# Fitting a minibinder to a Pseudomonas ImpA domain

The starting design is a 67-residue minibinder with two helices joined by a serine-rich loop, and it has no well-defined resting place on its target. That target is an ImpA N-terminal domain-containing protein from Pseudomonas, possibly just one domain of it.

Target sequence: MSEVEGLITRLQQCADGFRLGHDVEAAMTMVQLIEAAQAVIDSAAPEQRQDWEALLGLMFECQQGQNWLALADYLQYECVELLRCVGIR

Starting binder: LRRFRRRRNRRDTHVRIYLFRAIRLLVRKLRKALKEASSSSSSLSTLIRIKFLLFVIIQLYEKQLKQ

The two are predicted to dock like this:
């Protein structure tokens, strides 16, 4: 519970970093948070793992296109929602 | 004087530390992916995460060069 909640808080802070224009620093933090999120998702249901893979693909497209605001939205909303669903179980 | 010198070193050290950590993480993930490939357990999420890390390394390297 508190570990997933801490990860959610850090994801939201990371999204704020992207929105403030600190895209390089936020991107390195994002990679670390994605690794921590993967460890949580590894124990999730197959459908949740599939959703995570699709989400990662969309987020990578944002990074490639330097669409930092869309990437921030994915971190703050879609990633957080998925982690909350996994943590409730 | 000491504080001024420490701040300058911290900025240079931040970029170098991030780049070093990113490279070490990349090497670890590549070794893991190669091991998983030989055991037929590779996942799409692992490959995408490696791509994320590669792009971050490129960004850090470009930032280092512009200094």

Every structure and binding verdict here is computed, and none is measured. Each mutant carries substitutions in the binder and is compared with the template, meaning the best design so far. While the template lacks a reliable pose, its residues have no contacts to describe.

## Along the binder's second helix

Is the interaction with the target likely to be reinforced by Ser45His + Lys51Trp? No, it is likely undermined. Both substitutions put rings on the second helix, and one removes a positive charge. The mutant finds no definite seat either, so contacts cannot explain the result.

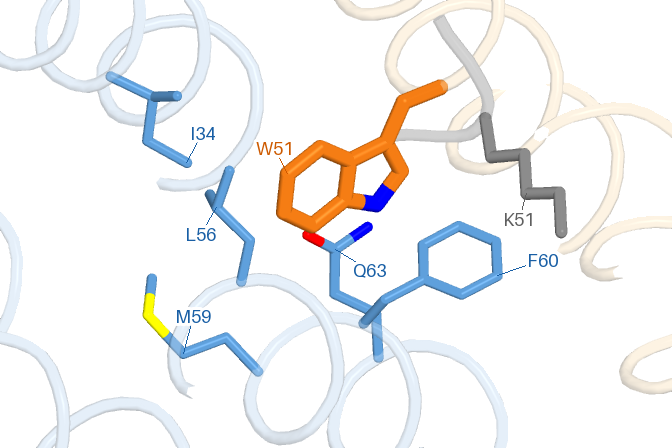
Lys51Trp, with the old side chain in gray, the new one in orange, and target residues Ile34, Leu56, Met59, Phe60 and Gln63 in blue. Only one of the repeated predictions is pictured each time, with dashes for its possible hydrogen bonds; some don't hold up in repeat predictions, and the text doesn't count them.

What is the verdict on Arg49Ala + Phe52Gln? Detrimental, the prediction says, with the binder's placement still uncertain. Giving up a long charged side chain and an aromatic ring may remove useful binding surface, though their effects cannot be separated.

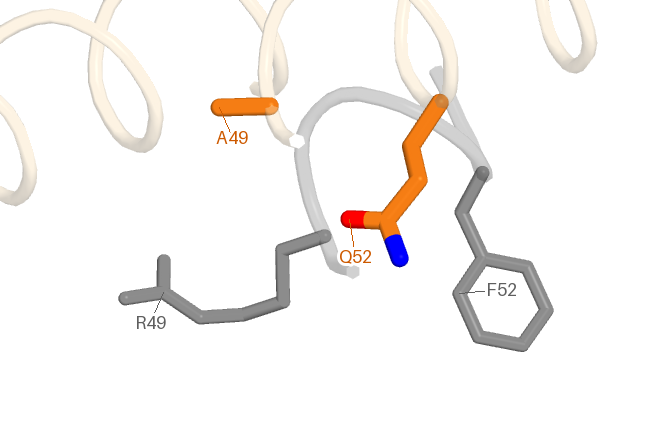
Arg49Ala + Phe52Gln, with the old binder laid onto the new pose and no target residue near enough to draw.

Is Lys51Asn a help, a hindrance, or neither for binding the target? A predicted hindrance. No clear pose emerges, but this lone substitution suggests that lysine's length or charge offers something a short amide lacks.

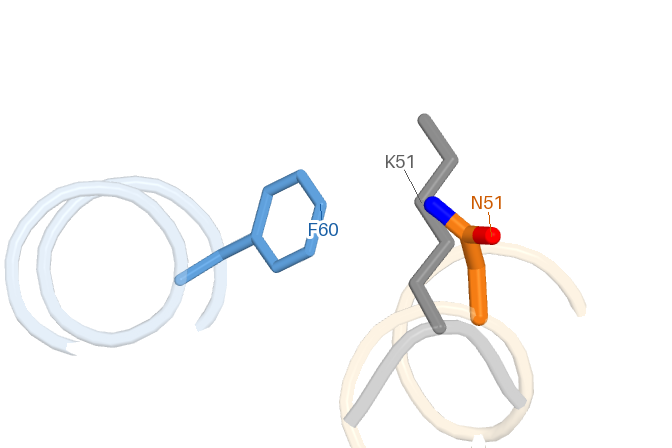
Lys51Asn beside the target's Phe60.

Is Ser45Asn + Phe52Ile likely to strengthen the interaction? No, it is expected to weaken it. One polar side chain grows while an aromatic ring gives way to a branched hydrocarbon. The binder remains unplaced, and either change could be responsible.

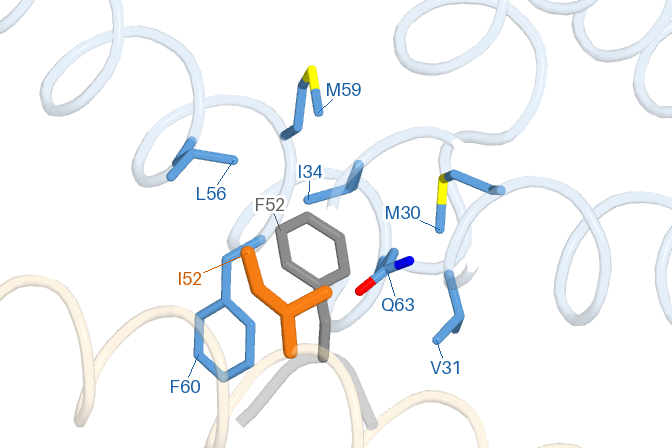
Phe52Ile among target residues including Ile34, Phe60 and Gln63.

How does Arg49Leu + Leu60Met fare? It is neutral in the prediction, so the template stays. The pose is still unresolved, but losing the charge at position 49 carries no evident cost in this pairing.

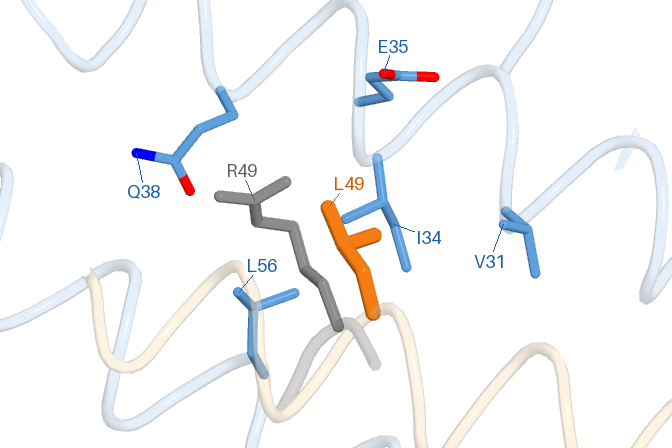
Arg49Leu with the target's Val31, Ile34, Glu35, Gln38 and Leu56.

Does Lys51Ala help, hinder, or do neither? It hinders predicted binding, again without a dependable pose. Alanine suits helices much better than asparagine does, yet both lose to lysine, which points toward the missing side chain more than toward helix stability.

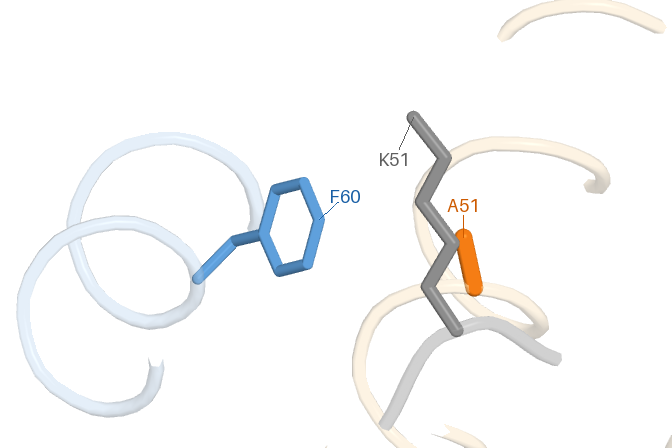
Lys51Ala next to the target's Phe60.

Is binding likely to be reinforced by Arg49Thr + Gln67Leu, which alters both the second helix and the binder's last residue? No, it is likely undermined. Threonine is a poorer helix former than arginine, but with no settled complex the cause stays open.

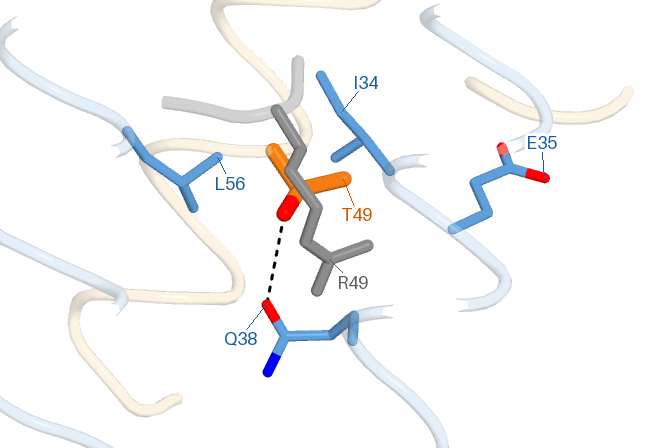
Arg49Thr with the target's Ile34, Glu35, Gln38 and Leu56.

And the verdict on Phe55Arg + Val56Ile? Detrimental to modelled binding. An aromatic side chain becomes charged and its neighbor grows slightly. Interrupting a hydrophobic stretch may be costly, although there is no trustworthy pose to support that idea.

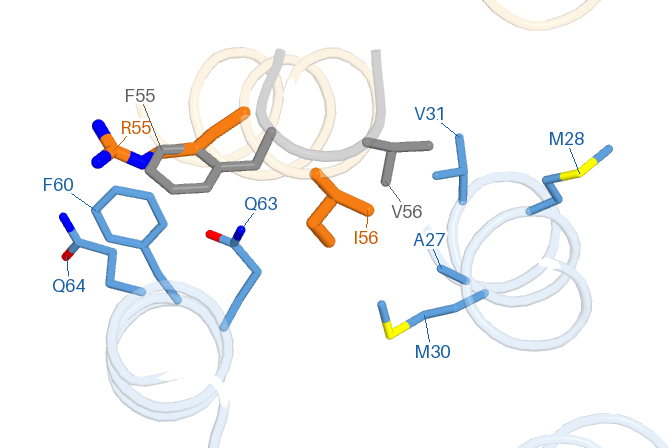
Phe55Arg + Val56Ile with target residues including Ala27, Val31, Phe60 and Gln63.

Is Ile48Gln a help, a hindrance, or neither? A hindrance, by the prediction. The binder's position remains unclear, but the isolated change suggests that a hydrophobic side chain serves better here than a polar amide.

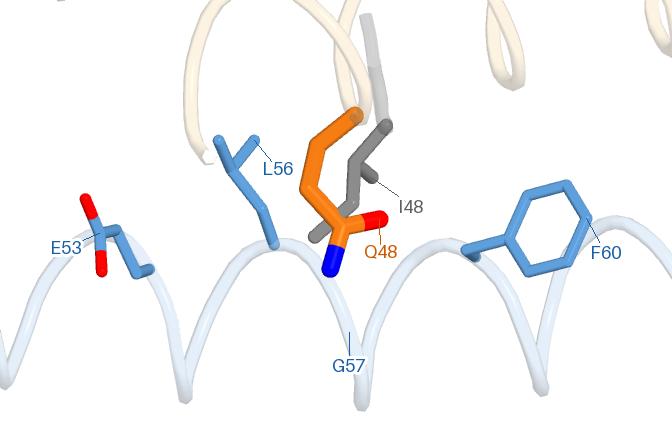
Ile48Gln with the target's Glu53, Leu56, Gly57 and Phe60.

Is Ser45Arg + Phe52Tyr likely to tighten the interaction? No, it likely loosens it. The pair adds a long, positive side chain and a ring hydroxyl without settling the binder, leaving no contacts to account for the loss.

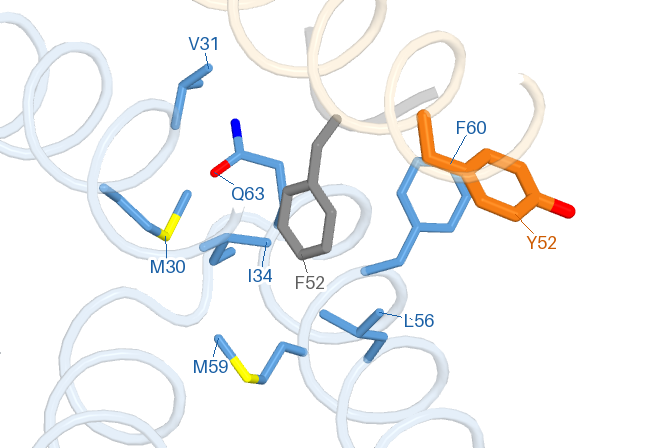
Phe52Tyr among target residues including Met30, Ile34 and Phe60.

What is the call on Ser45Asp + Arg49Gln? Detrimental, as computed, and the binder still has no definite site. Both substitutions make it less positive, which might suit this acidic target poorly, though charge alone cannot explain the other results at these positions.

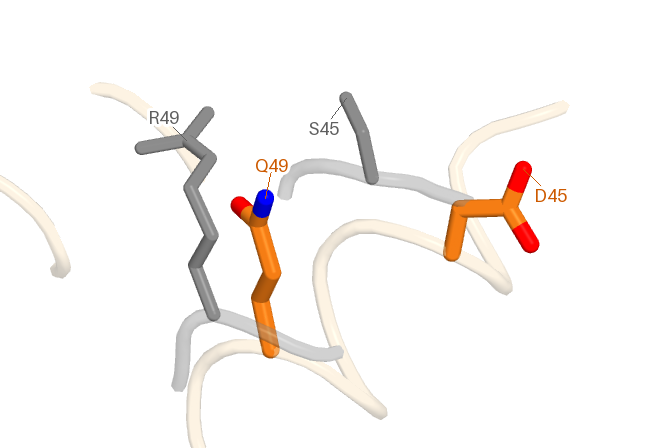
Ser45Asp + Arg49Gln, with the old binder overlaid on the new pose and no target residue within drawing range.

Does Ser45Lys help, hinder, or make no difference? It is predicted to hinder, with the pose still in doubt. Positive, negative and neutral replacements have all appeared in poorer mutants, so serine's small size may be what matters. Only lysine is tested alone.

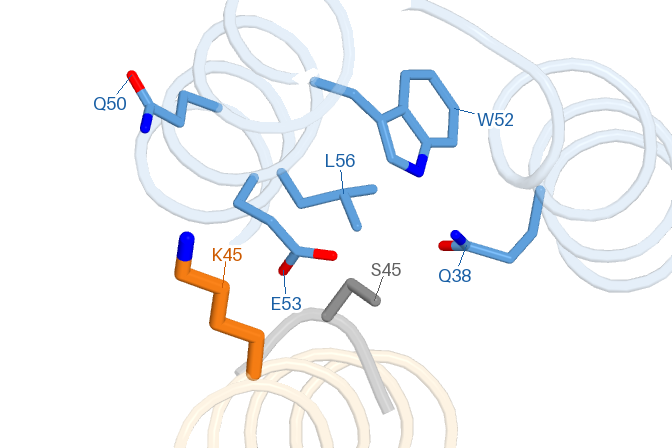
Ser45Lys with the target's Gln38, Gln50, Trp52, Glu53 and Leu56.

## The loop and the helix that follows it

Is the interaction likely to be reinforced by Ser40Gly + Val56Thr, in the loop and second helix of the still unplaced starting design? Yes, it is likely reinforced, and greatly. This mutant becomes the template.

The binder now takes a definite position against the target's helices. Its Thr56 rests against the target's Ala27 and Val31 and hydrogen-bonds to the target's Gln63. Threonine has nearly the shape of valine, with a hydroxyl replacing one methyl, so it plausibly suits a spot where hydrophobic surface meets a polar group. The binder's Gly40 makes no consistent contact, though it could let the loop turn more freely. Neither substitution can take the credit alone.

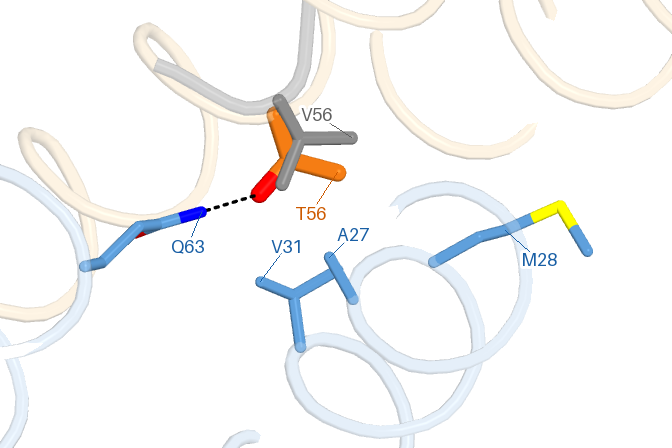
Val56Thr with the target's Ala27, Met28, Val31 and Gln63.

What is the verdict on Leu44Ile, where the leucine leans against the target's Glu53? Detrimental in the prediction, so leucine stays. Isoleucine touches the same residue, and the contacts do not explain the loss. Branching close to the backbone may fit less comfortably near the start of this helix.

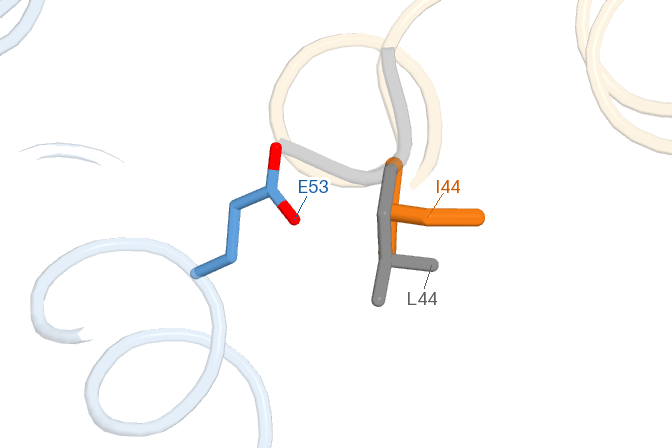
Leu44Ile beside the target's Glu53.

## The hydrophobic center

The binder's Phe52 lies against the target's Met30, Val31, Ile34, Leu56, Met59, Phe60 and Gln63. Is Phe52Ile a help, a hindrance, or neither? A predicted help, and it joins the template.

Ile52 touches the target's Ile34 and Phe60, and its backbone hydrogen-bonds to the target's Gln63. Elsewhere, binder Ile48 reaches target Gly57, and binder Lys29 meets target Glu35 in a salt bridge. The binder also gives up salt bridges from its Arg49 and Lys63 to the target's Glu35 and Glu25, respectively, and the hydrogen bond from its Gln59 to target Gln63.

A smaller hydrophobic side chain may let the helix settle differently. The same substitution appears in a poorer mutant of the starting design, alongside Ser45Asn, so its companions seem to matter.

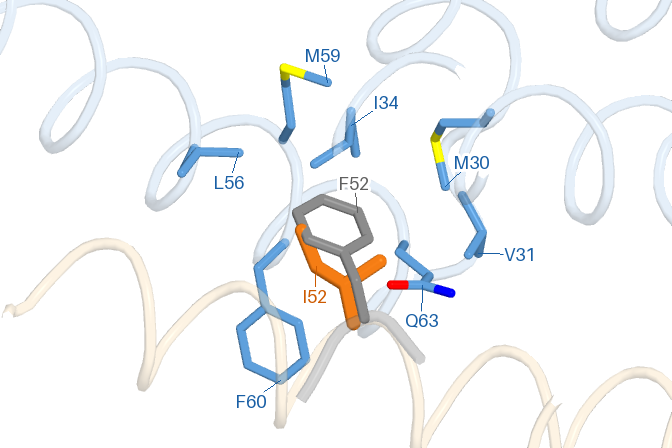
Phe52Ile with target residues including Val31, Ile34, Phe60 and Gln63.

The binder's Ile48 covers the target's Leu56 and Gly57, while its Ile52 sits by the target's Ile34, Phe60 and Gln63. Is Ile48Phe + Ile52Trp likely to strengthen the interaction? No, it is expected to weaken it severely, and both isoleucines stay. The binder loses its defined placement altogether. The aromatic side chains probably crowd the interface, though either one could be the main problem.

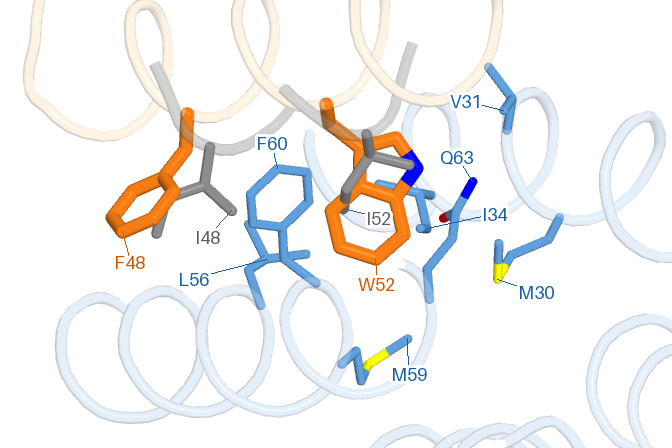
Ile48Phe + Ile52Trp with target residues including Ile34, Leu56 and Phe60.

## The target helix from Met28 to Gln38

The binder's Tyr18, on its first helix, only grazes the target's Met28, and its Leu53 contacts the target's Val31. How does Tyr18Asn + Leu53Ile fare? It is beneficial for predicted binding, and both substitutions enter the template.

Asn18 has no lasting contact with the target, while Ile53 stays against the same valine. Binder Arg49 regains its salt bridge to target Glu35, binder Gln59 recovers its hydrogen bond to target Gln63, and binder Thr56 reaches target Met28. In exchange, binder Lys29 leaves target Glu35, and the backbone hydrogen bond from binder Ile52 disappears. The gain may come from a small repositioning that favors the second helix's polar contacts, but it cannot be assigned to either substitution.

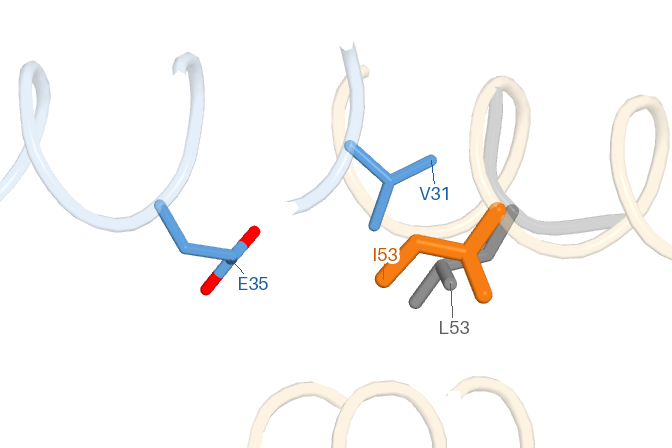
Leu53Ile with the target's Val31 and Glu35.

The binder's Ser45 hydrogen-bonds to the target's Gln38. Its Arg49 lies along the target's Ile34, Gln38 and Leu56 and pairs with the charge of target Glu35. Is Ser45Ala + Arg49Ile a help, a hindrance, or neither? A major hindrance in the prediction, so the template is unchanged.

Ala45 merely brushes the target's Gln38, Trp52, Glu53 and Leu56. Ile49 keeps arginine's packing partners but cannot form its salt bridge. Binder Lys29 returns to bridge with target Glu35 and binder Asn18 meets target Met28, while the binder's Leu26 and Thr56 lose touch with the target's Val31 and Met28, respectively.

Losing the hydrogen bond and the arginine's salt bridge together is the likely cost. That would fit the neutral result for Arg49Leu + Leu60Met, whose template has no established salt bridge to lose.

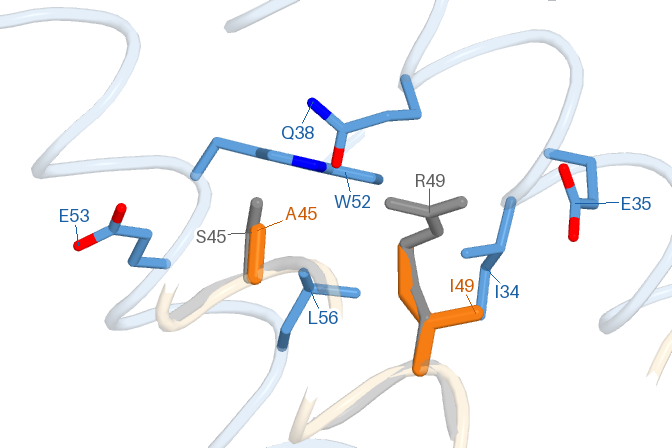
Ser45Ala + Arg49Ile with target residues including Ile34, Glu35, Gln38 and Leu56.

## The whole interface

The best design overall carries Tyr18Asn + Ser40Gly + Phe52Ile + Leu53Ile + Val56Thr. It is predicted to bind far better than the starting design, with a confidently modelled interface.

Final binder: LRRFRRRRNRRDTHVRINLFRAIRLLVRKLRKALKEASSGSSSLSTLIRIKIILFTIIQLYEKQLKQ

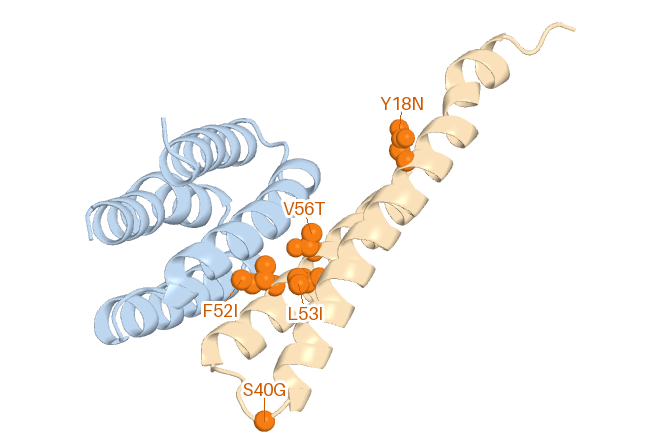
The final complex, with the target in pale blue, the binder in pale orange, and side chains that differ from the start as orange spheres.

The predictions favor a helix that presents medium-sized hydrophobic side chains to the center of this site. The binder's Ile48, Ile52 and Ile53 together cover the target's Val31, Ile34, Leu56, Gly57 and Phe60. Its Lys51 and Phe55 also lean on that phenylalanine, while its Leu44 and Leu60 extend the contact in either direction. From the first helix, binder Leu26 and Lys29 rest against target Val31.

Around that center, the predictions favor polar groups with specific partners. Small hydroxyl side chains at binder positions 45 and 56 reach the target's Gln38 and Gln63, and the amide of binder Gln59 also bonds to the latter. Long, positive side chains at binder positions 49 and 63 pair with the target's Glu35 and Glu25, although position 63 is never varied.

The predictions disfavor large aromatics at binder positions 48 and 52 together, and the joint removal of the polar groups at 45 and 49. They also disfavor glutamine at 48, lysine at 45, isoleucine at 44 and a shortened side chain at 51. As modelled, this target wants a compact hydrophobic face, edged with hydrogen bonds and positive charges.